The target was a HutD family protein from Rhodococcus. Its binding site spread across several strands and neighbouring loops, mixing aromatic and charged side chains.

The target sequence: MPTPIEIVHHEDRTRVPWKNGAGFTEEIAVDDAWRISVADLGADPTLFSAFAGRARVFTVIGDFGVTFEIDGQPTSIAPLEPFPFDGALTPTCVPDGPTKAFNIMVDDASRAATVQRVDLTEQSVTTDPDAVTAVYVHLGRAGDAGPGDCLLVRHESIEIAGTATVLVAVIREIRHRMPEATAEQAPASH

The starting design, a 64-residue helical minibinder: MKLSEEDYELFLRIITELLKNGEITAEEYEEFLEVYSPEQIEEMMKDLGSPLRARIRWFLEGNI

Co-folded model of the target and the binder:
Amino acid sequence: MPTPIEIVHHEDRTRVPWKNGAGFTEEIAVDDAWRISVADLGADPTLFSAFAGRARVFTVIGDFGVTFEIDGQPTSIAPLEPFPFDGALTPTCVPDGPTKAFNIMVDDASRAATVQRVDLTEQSVTTDPDAVTAVYVHLGRAGDAGPGDCLLVRHESIEIAGTATVLVAVIREIRHRMPEATAEQAPASH
Amino acid sequence: MKLSEEDYELFLRIITELLKNGEITAEEYEEFLEVYSPEQIEEMMKDLGSPLRARIRWFLEGNI
Repeated sequence: MPTPIEIVHHEDRTRVPWKNGAGFTEEIAVDDAWRISVADLGADPTLFSAFAGRARVFTVIGDFGVTFEIDGQPTSIAPLEPFPFDGALTPTCVPDGPTKAFNIMVDDASRAATVQRVDLTEQSVTTDPDAVTAVYVHLGRAGDAGPGDCLLVRHESIEIAGTATVLVAVIREIRHRMPEATAEQAPASH
Repeated sequence: MKLSEEDYELFLRIITELLKNGEITAEEYEEFLEVYSPEQIEEMMKDLGSPLRARIRWFLEGNI
């Protein structure tokens, strides 16, 4: 059965404080194997937690970029520039000013995630029925979703259109296969 | 093993927000107030649905 597009409005999100009390995370959607969230990073440097066995994609959605410092090596991350990294790392995040981030975390043994910036005035997005797709609206509108809202489509092929700058997160299952899968397997004709 | 004071405080904040949003019942909330160890959390979570279980696990794993 087709599932309708779910809209998670920014004002309706569950807001959970961080362990250290320095900020909070608003959950957009969550599963045992993945989490989609927004974090208020503020303007002060913050040490990120290790999420061993997770793959992360970090995207600044506020006006100010950040610098990640990992083992003394700085990497600048501009607004709307998705940055994938190994969750076992613990970067120190140094914002250029008050900002926020859109975060995807997945169990890296069973899931893969990508995030792409898309201008919906230039192209529509067709979701993959084999994936979970989240469309975060940064500017403009996509249907009933405005800035800060997120569209969720789970295992359905739907065209997302609008007049908006969005981040499209796609979470797919990793298919595991044997290196020498034999050609003697049952015939494809049935 | 007992939860650290910081982890226990976070756990209380999580279940309070879940109650406020109607995602757990008052009975579940009262049961959760008796949790003080990671082992008790894992046992409690065996009876939870996937989204709720996942939410608690993710927040207890780390901040950001």

Every structure and outcome here was computed, with no laboratory measurement behind it. Each mutant was built from the best design so far, the incumbent, and compared with it.

The first mutant combined Pro51Trp, Phe59Trp and Glu61Asp in the binder's helix 4. Pro51 had grazed target Val30, and Phe59 had rested on target Val16, Thr25 and Glu27. Glu61 had touched target Phe51 and formed a salt bridge with Arg54. With these mutations, predicted binding went down, and the starting design stayed. No reliable pose emerged to explain the loss.

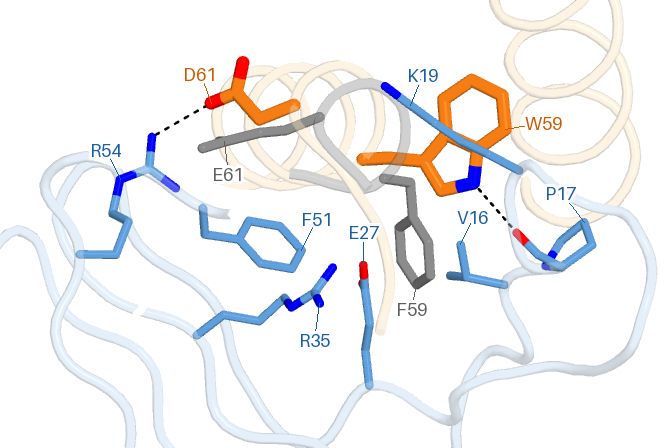
Phe59Trp and Glu61Asp near target Val16, Glu27, Phe51 and Arg54, with old side chains gray, new ones orange and target residues blue. Only one of the repeated predictions is pictured each time, with dashes for its possible hydrogen bonds; the text follows the consensus of the predictions, so the two can differ.

Pro51Glu and Arg55Met changed the same proline and a helix 4 arginine salt-bridged to target Glu27. The pair seemed favorable to modelled binding and was kept. Met55 lay against target Thr14 and Glu27, while Glu51 only brushed target Val30 and Arg154. Methionine's flexible, nonpolar packing may have outweighed the lost charge pairing, though neither mutation was tested alone.

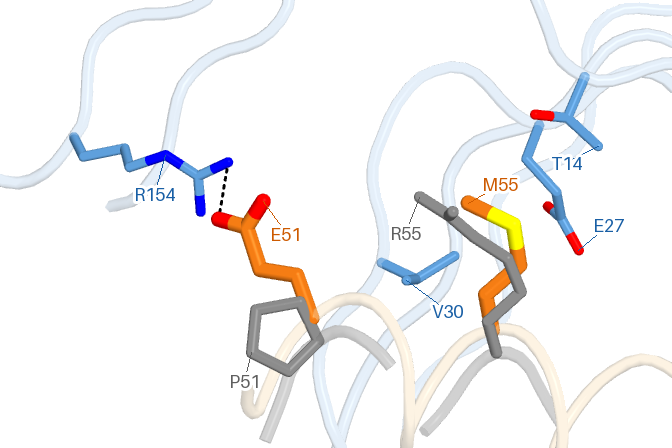
Arg55Met and Pro51Glu beside target Thr14, Glu27, Val30 and Arg154.

Glu61Thr replaced the glutamate that met target Phe51 and Arg54. It was a predicted setback and was dropped. Thr61 still touched target Phe51, but the salt bridge vanished, as did one between binder Arg57 and target Asp32. A short, neutral side chain probably could not stand in for glutamate's reach and charge.

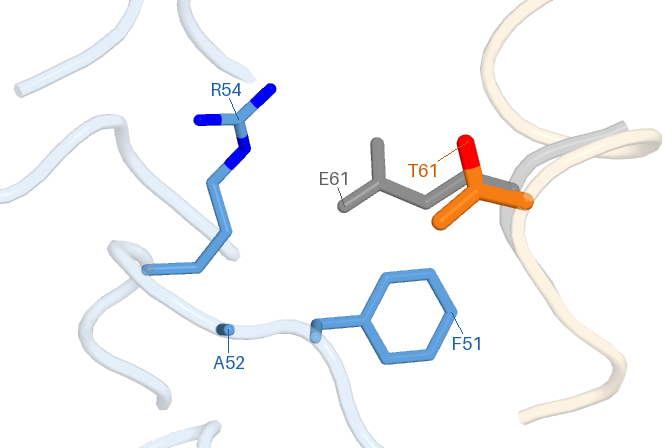
Glu61Thr beside target Phe51, Ala52 and Arg54.

Trp58Met and Phe59Trp altered adjacent rings in helix 4. Trp58 had nestled among target Val30, Trp34, Arg35, Phe51, Arg54 and Met105, hydrogen-bonding to the backbones of Asp31 and Trp34. Phe59 had covered target Val16, Thr25 and Glu27. This mutant was predicted to be a far weaker binder and was discarded. It could not be placed with confidence. Losing the broad indole at 58 was a plausible cause, but extra bulk at 59 could also have mattered.

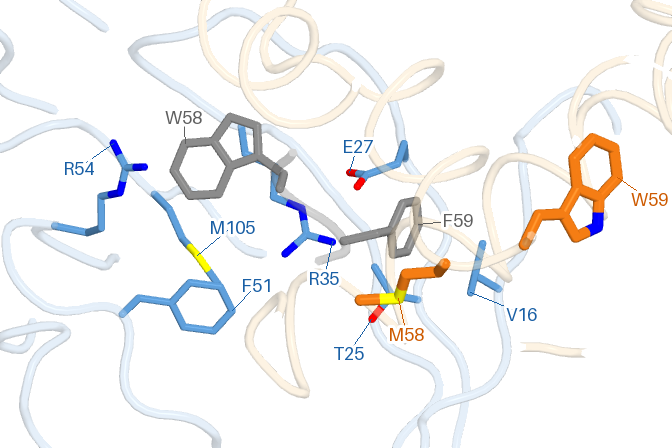
Trp58Met and Phe59Trp laid onto the earlier design's pose, near target Val16, Arg35, Phe51 and Met105.

Leu10Tyr changed a helix 1 leucine that leaned on target Lys19. The computed consequence was stronger binding, making this the incumbent. Tyr10 contacted target Trp18 as well as Lys19 and hydrogen-bonded to the backbone of Pro17. Binder Asn21 also gained contacts with target Asp12 and Thr14. Tyrosine likely suited this spot by offering both a flat packing surface and a hydroxyl for exposed backbone.

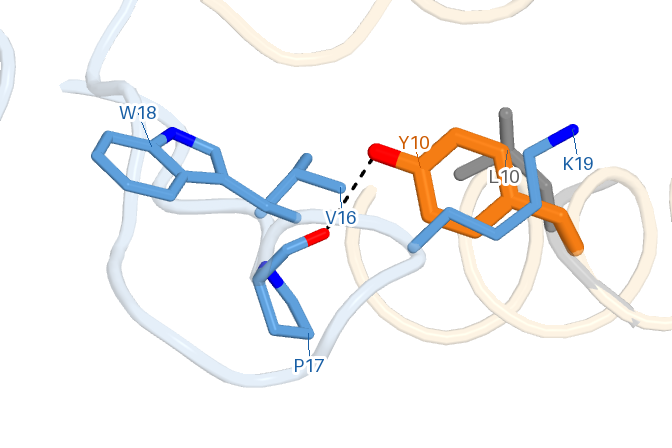
Leu10Tyr beside target Val16, Pro17, Trp18 and Lys19.

Asp7Ala and Arg57Val removed a helix 1 aspartate salt-bridged to target Lys19 and a helix 4 arginine that now only skimmed target Asp32. Predicted binding fell, and neither was kept. The new side chains made no lasting target contact, leaving the lost salt bridge as the likelier cause.

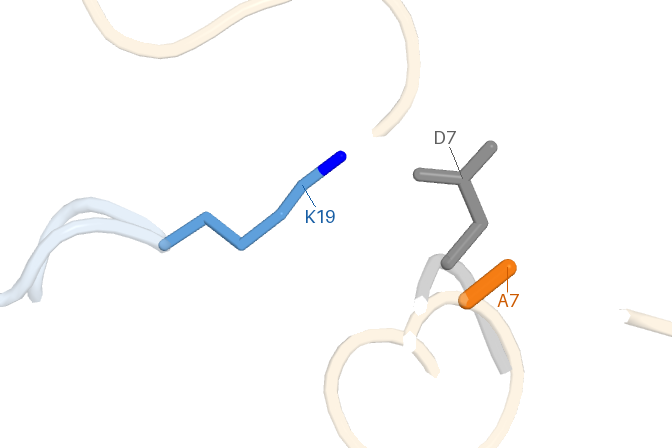
Asp7Ala beside target Lys19.

Asn21Tyr, Glu23Arg and Asn63Asp came together. Asn21 in helix 1 and Glu23 in the following loop had both hydrogen-bonded to target Thr14, with Asn21 also bonding to the backbone of target Asp12. Asn63, in the binder's tail, had met target Trp18, Lys19 and Ser49. The trio appeared to favor binding in the model and was carried forward. Tyr21 stretched along target Arg13, Thr14 and Arg15, and Arg23 kept the bond to target Thr14. Asp63 added hydrogen bonds with target Trp18 and Asn20. Broader packing, a better-anchored tail or both may have helped.

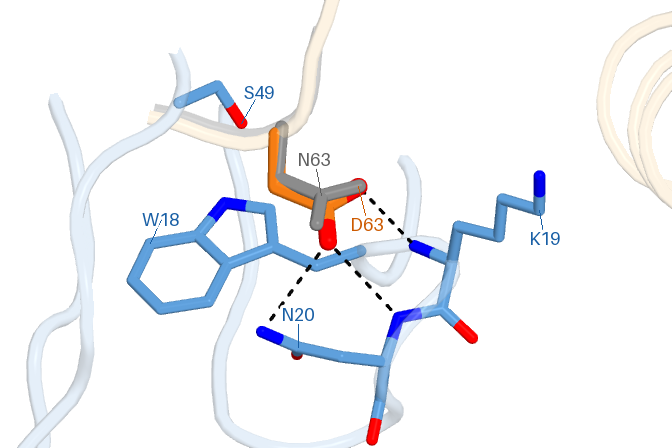
Asn63Asp among target Trp18, Lys19, Asn20 and Ser49.

Ile14Val, Tyr21Phe and Phe59Leu each trimmed a side chain. Ile14 in helix 1 had grazed target Val16, Tyr21 had lined target Arg13 through Arg15, and Phe59 had covered target Val16, Thr25 and Glu27. The prediction was roughly a wash, so the incumbent stayed. Val14 and Phe21 kept the same partners, while Leu59 retained only target Val16. This suggested that neither the hydroxyl at 21 nor the ring at 59 was essential.

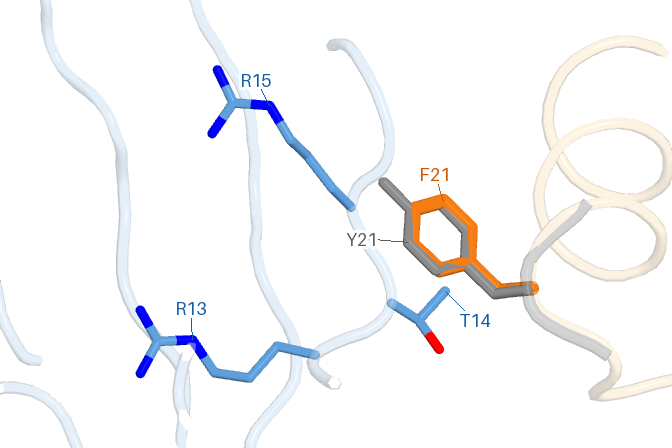
Tyr21Phe beside target Arg13, Thr14 and Arg15.

Tyr21Asn, Met55Ile and Glu61Tyr replaced that same tyrosine, the methionine on target Thr14, Glu27 and Val30, and the glutamate paired with target Arg54. The mutant was modelled as a much weaker binder and set aside. Asn21 contacted only target Arg15, Ile55 kept methionine's partners, and Tyr61 found no stable contact. Binder Trp58 also lost touch with target Phe51. Reduced packing and the missing salt bridge probably outweighed new hydrogen bonds from helix 1.

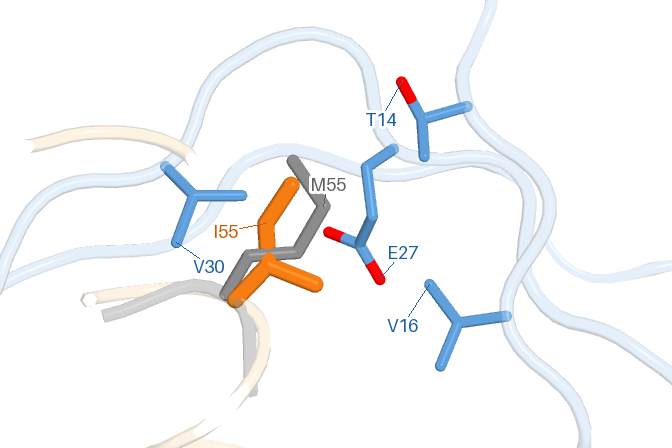
Met55Ile beside target Thr14, Val16, Glu27 and Val30.

Tyr21Lys and Ala54Leu exchanged the ring along target Arg13 through Arg15 and a helix 4 alanine against target Val30 and Asp31. The predicted result was weakened binding, so both were dropped. Lys21 reached the backbone of target Glu11 but gave up Arg15. Leu54 added target Asp32, while binder Arg23 and Asp63 lost hydrogen bonds. Lysine may have been a poor substitute for a ring on this arginine-rich stretch, though the larger leucine could have shared the blame.

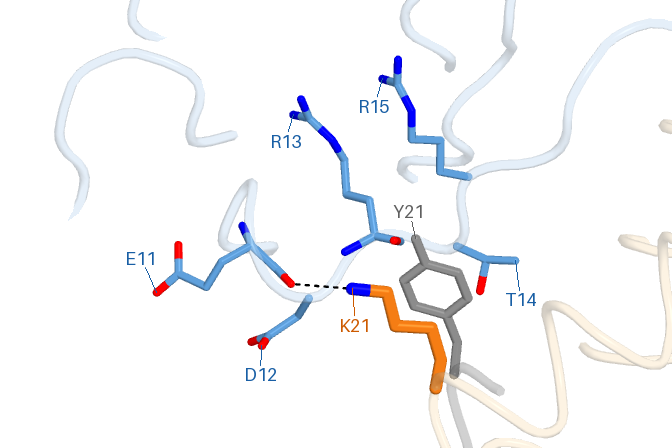
Tyr21Lys beside target Glu11 through Arg15.

Glu51Ile and Asp63Tyr replaced a glutamate that skimmed target Ala29 and Val30 and the aspartate bonded to target Trp18, Lys19, Asn20 and Ser49. Computed binding went down, and the incumbent held. Ile51 stayed peripheral. Tyr63 kept the same neighbours but lost hydrogen bonds to target Trp18 and the backbones of Lys19 and Asn20, hinting that this loop preferred a compact acceptor.

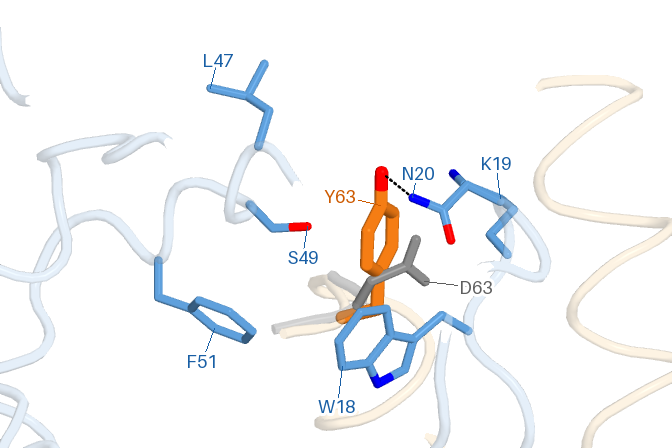
Asp63Tyr among target Trp18, Lys19, Asn20 and Ser49.

Glu17Lys, Glu61Leu and Ile64Met spanned the interface. Glu17 in helix 1 had rested on target Val16 and Pro17, and Glu61 had met target Phe51 and Arg54. The terminal Ile64 had sat against target Trp18, Ala39 and Phe48, with a backbone bond to Ser49. The set looked unfavorable to predicted binding and was rejected. Lys17 kept the same partners, and Met64 additionally reached target Phe58 and Asn103. Leu61, however, could not form the salt bridge, which may have cost more than the extra packing returned.

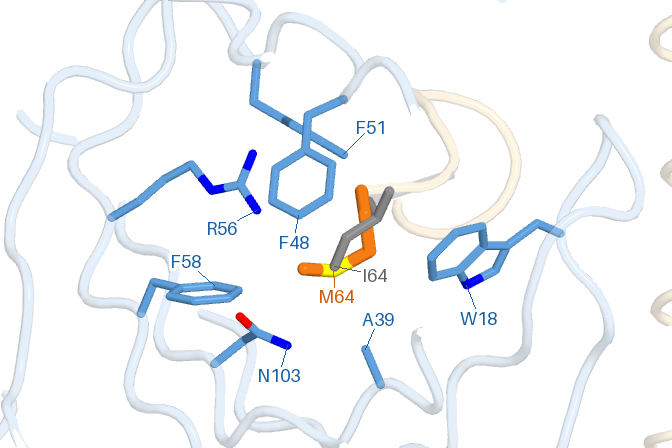
Ile64Met among target Trp18, Ala39, Phe48, Phe58 and Asn103.

Ala26Glu in helix 2 and Met44Tyr in helix 3 changed residues with no persistent target contact. They were a predicted improvement and joined the incumbent. Neither new residue engaged the target steadily either, so the contacts did not explain the gain.

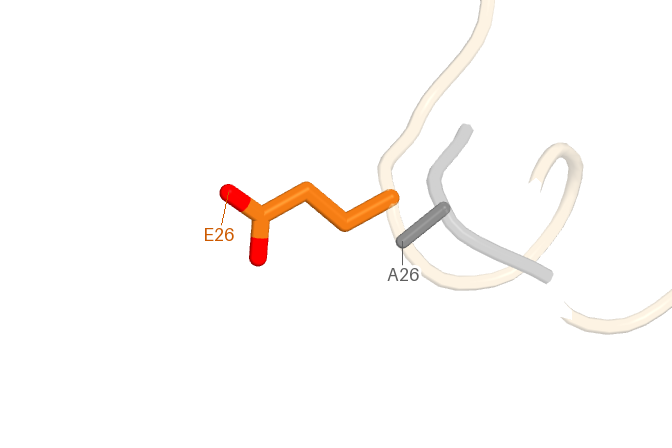
Ala26Glu, with no target residue close enough to draw.

Glu17Ala and Phe59Asn shrank the glutamate on target Val16 and Pro17 and the ring on target Val16, Thr25 and Glu27. The mutant was predicted to bind about as well as the incumbent, which stayed. Both new residues still touched target Val16, and Asn59 hydrogen-bonded to target Glu27 and Arg35. Polar contacts may have made up for lost packing.

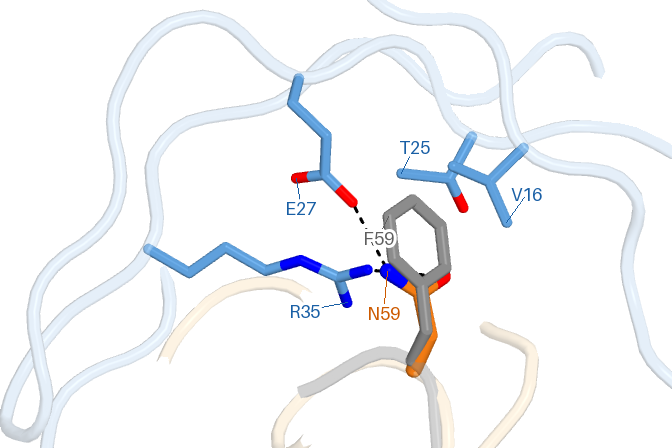
Phe59Asn beside target Val16, Thr25, Glu27 and Arg35.

Tyr21Arg and Met55Lys replaced the ring on target Arg13 through Arg15 and the methionine on target Thr14, Glu27 and Val30. The modelled consequence was greatly weakened binding, and the pair was discarded. Arg21 held only target Thr14, which Lys55 no longer touched, and binder Asp63 lost hydrogen bonds. Poorer packing and added positive charge near the target's arginines were plausible causes.

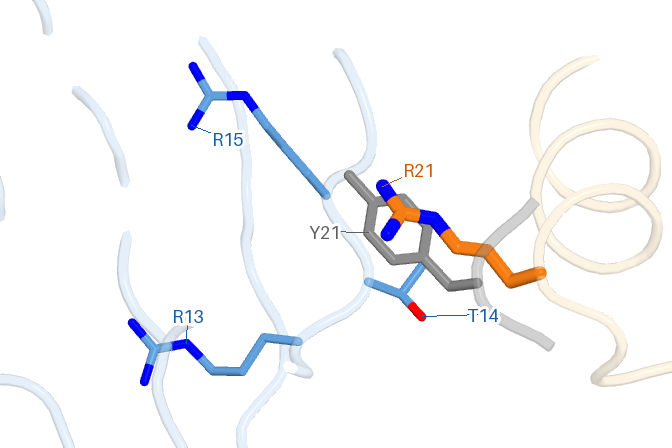
Tyr21Arg beside target Arg13, Thr14 and Arg15.

The best design carried Leu10Tyr, Asn21Tyr, Glu23Arg, Ala26Glu, Met44Tyr, Pro51Glu, Arg55Met and Asn63Asp. It was predicted to bind far better than the start, with a confidently modelled interface.

Its sequence: MKLSEEDYEYFLRIITELLKYGRITEEEYEEFLEVYSPEQIEEYMKDLGSELRAMIRWFLEGDI

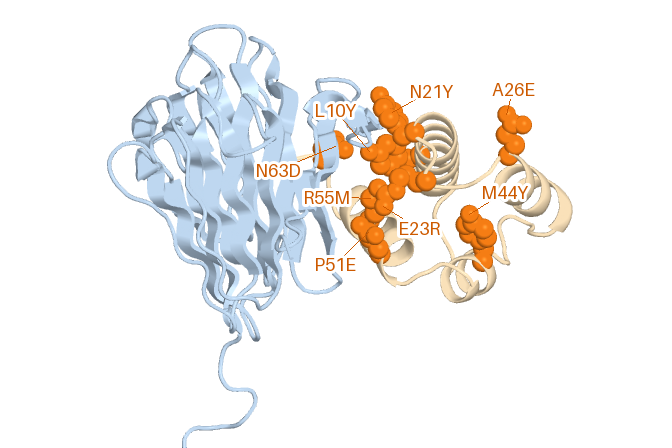
The final complex, with the target pale blue, the binder pale orange and side chains that differ from the start as orange spheres.

Overall, the predictions favored a binder that gripped this target with helix 1, helix 4 and the tail. In helix 1, that meant tyrosine at 10 against target Pro17 through Lys19, probably helped by aspartate at 7 and an aromatic ring at 21. In helix 4, the clearest preference was glutamate at 61, paired with target Arg54. Combined mutations also pointed to methionine at 55, tryptophan at 58 and, in the tail, aspartate at 63, next to the nonpolar Ile64.

Binder position 59 seemed more forgiving, accepting leucine or asparagine, although both mutants with tryptophan there fared worse. The predictions argued against replacing Glu61 and, less directly, against losing Trp58, placing positive charge at 21 or 55, or putting a bulky ring at 63.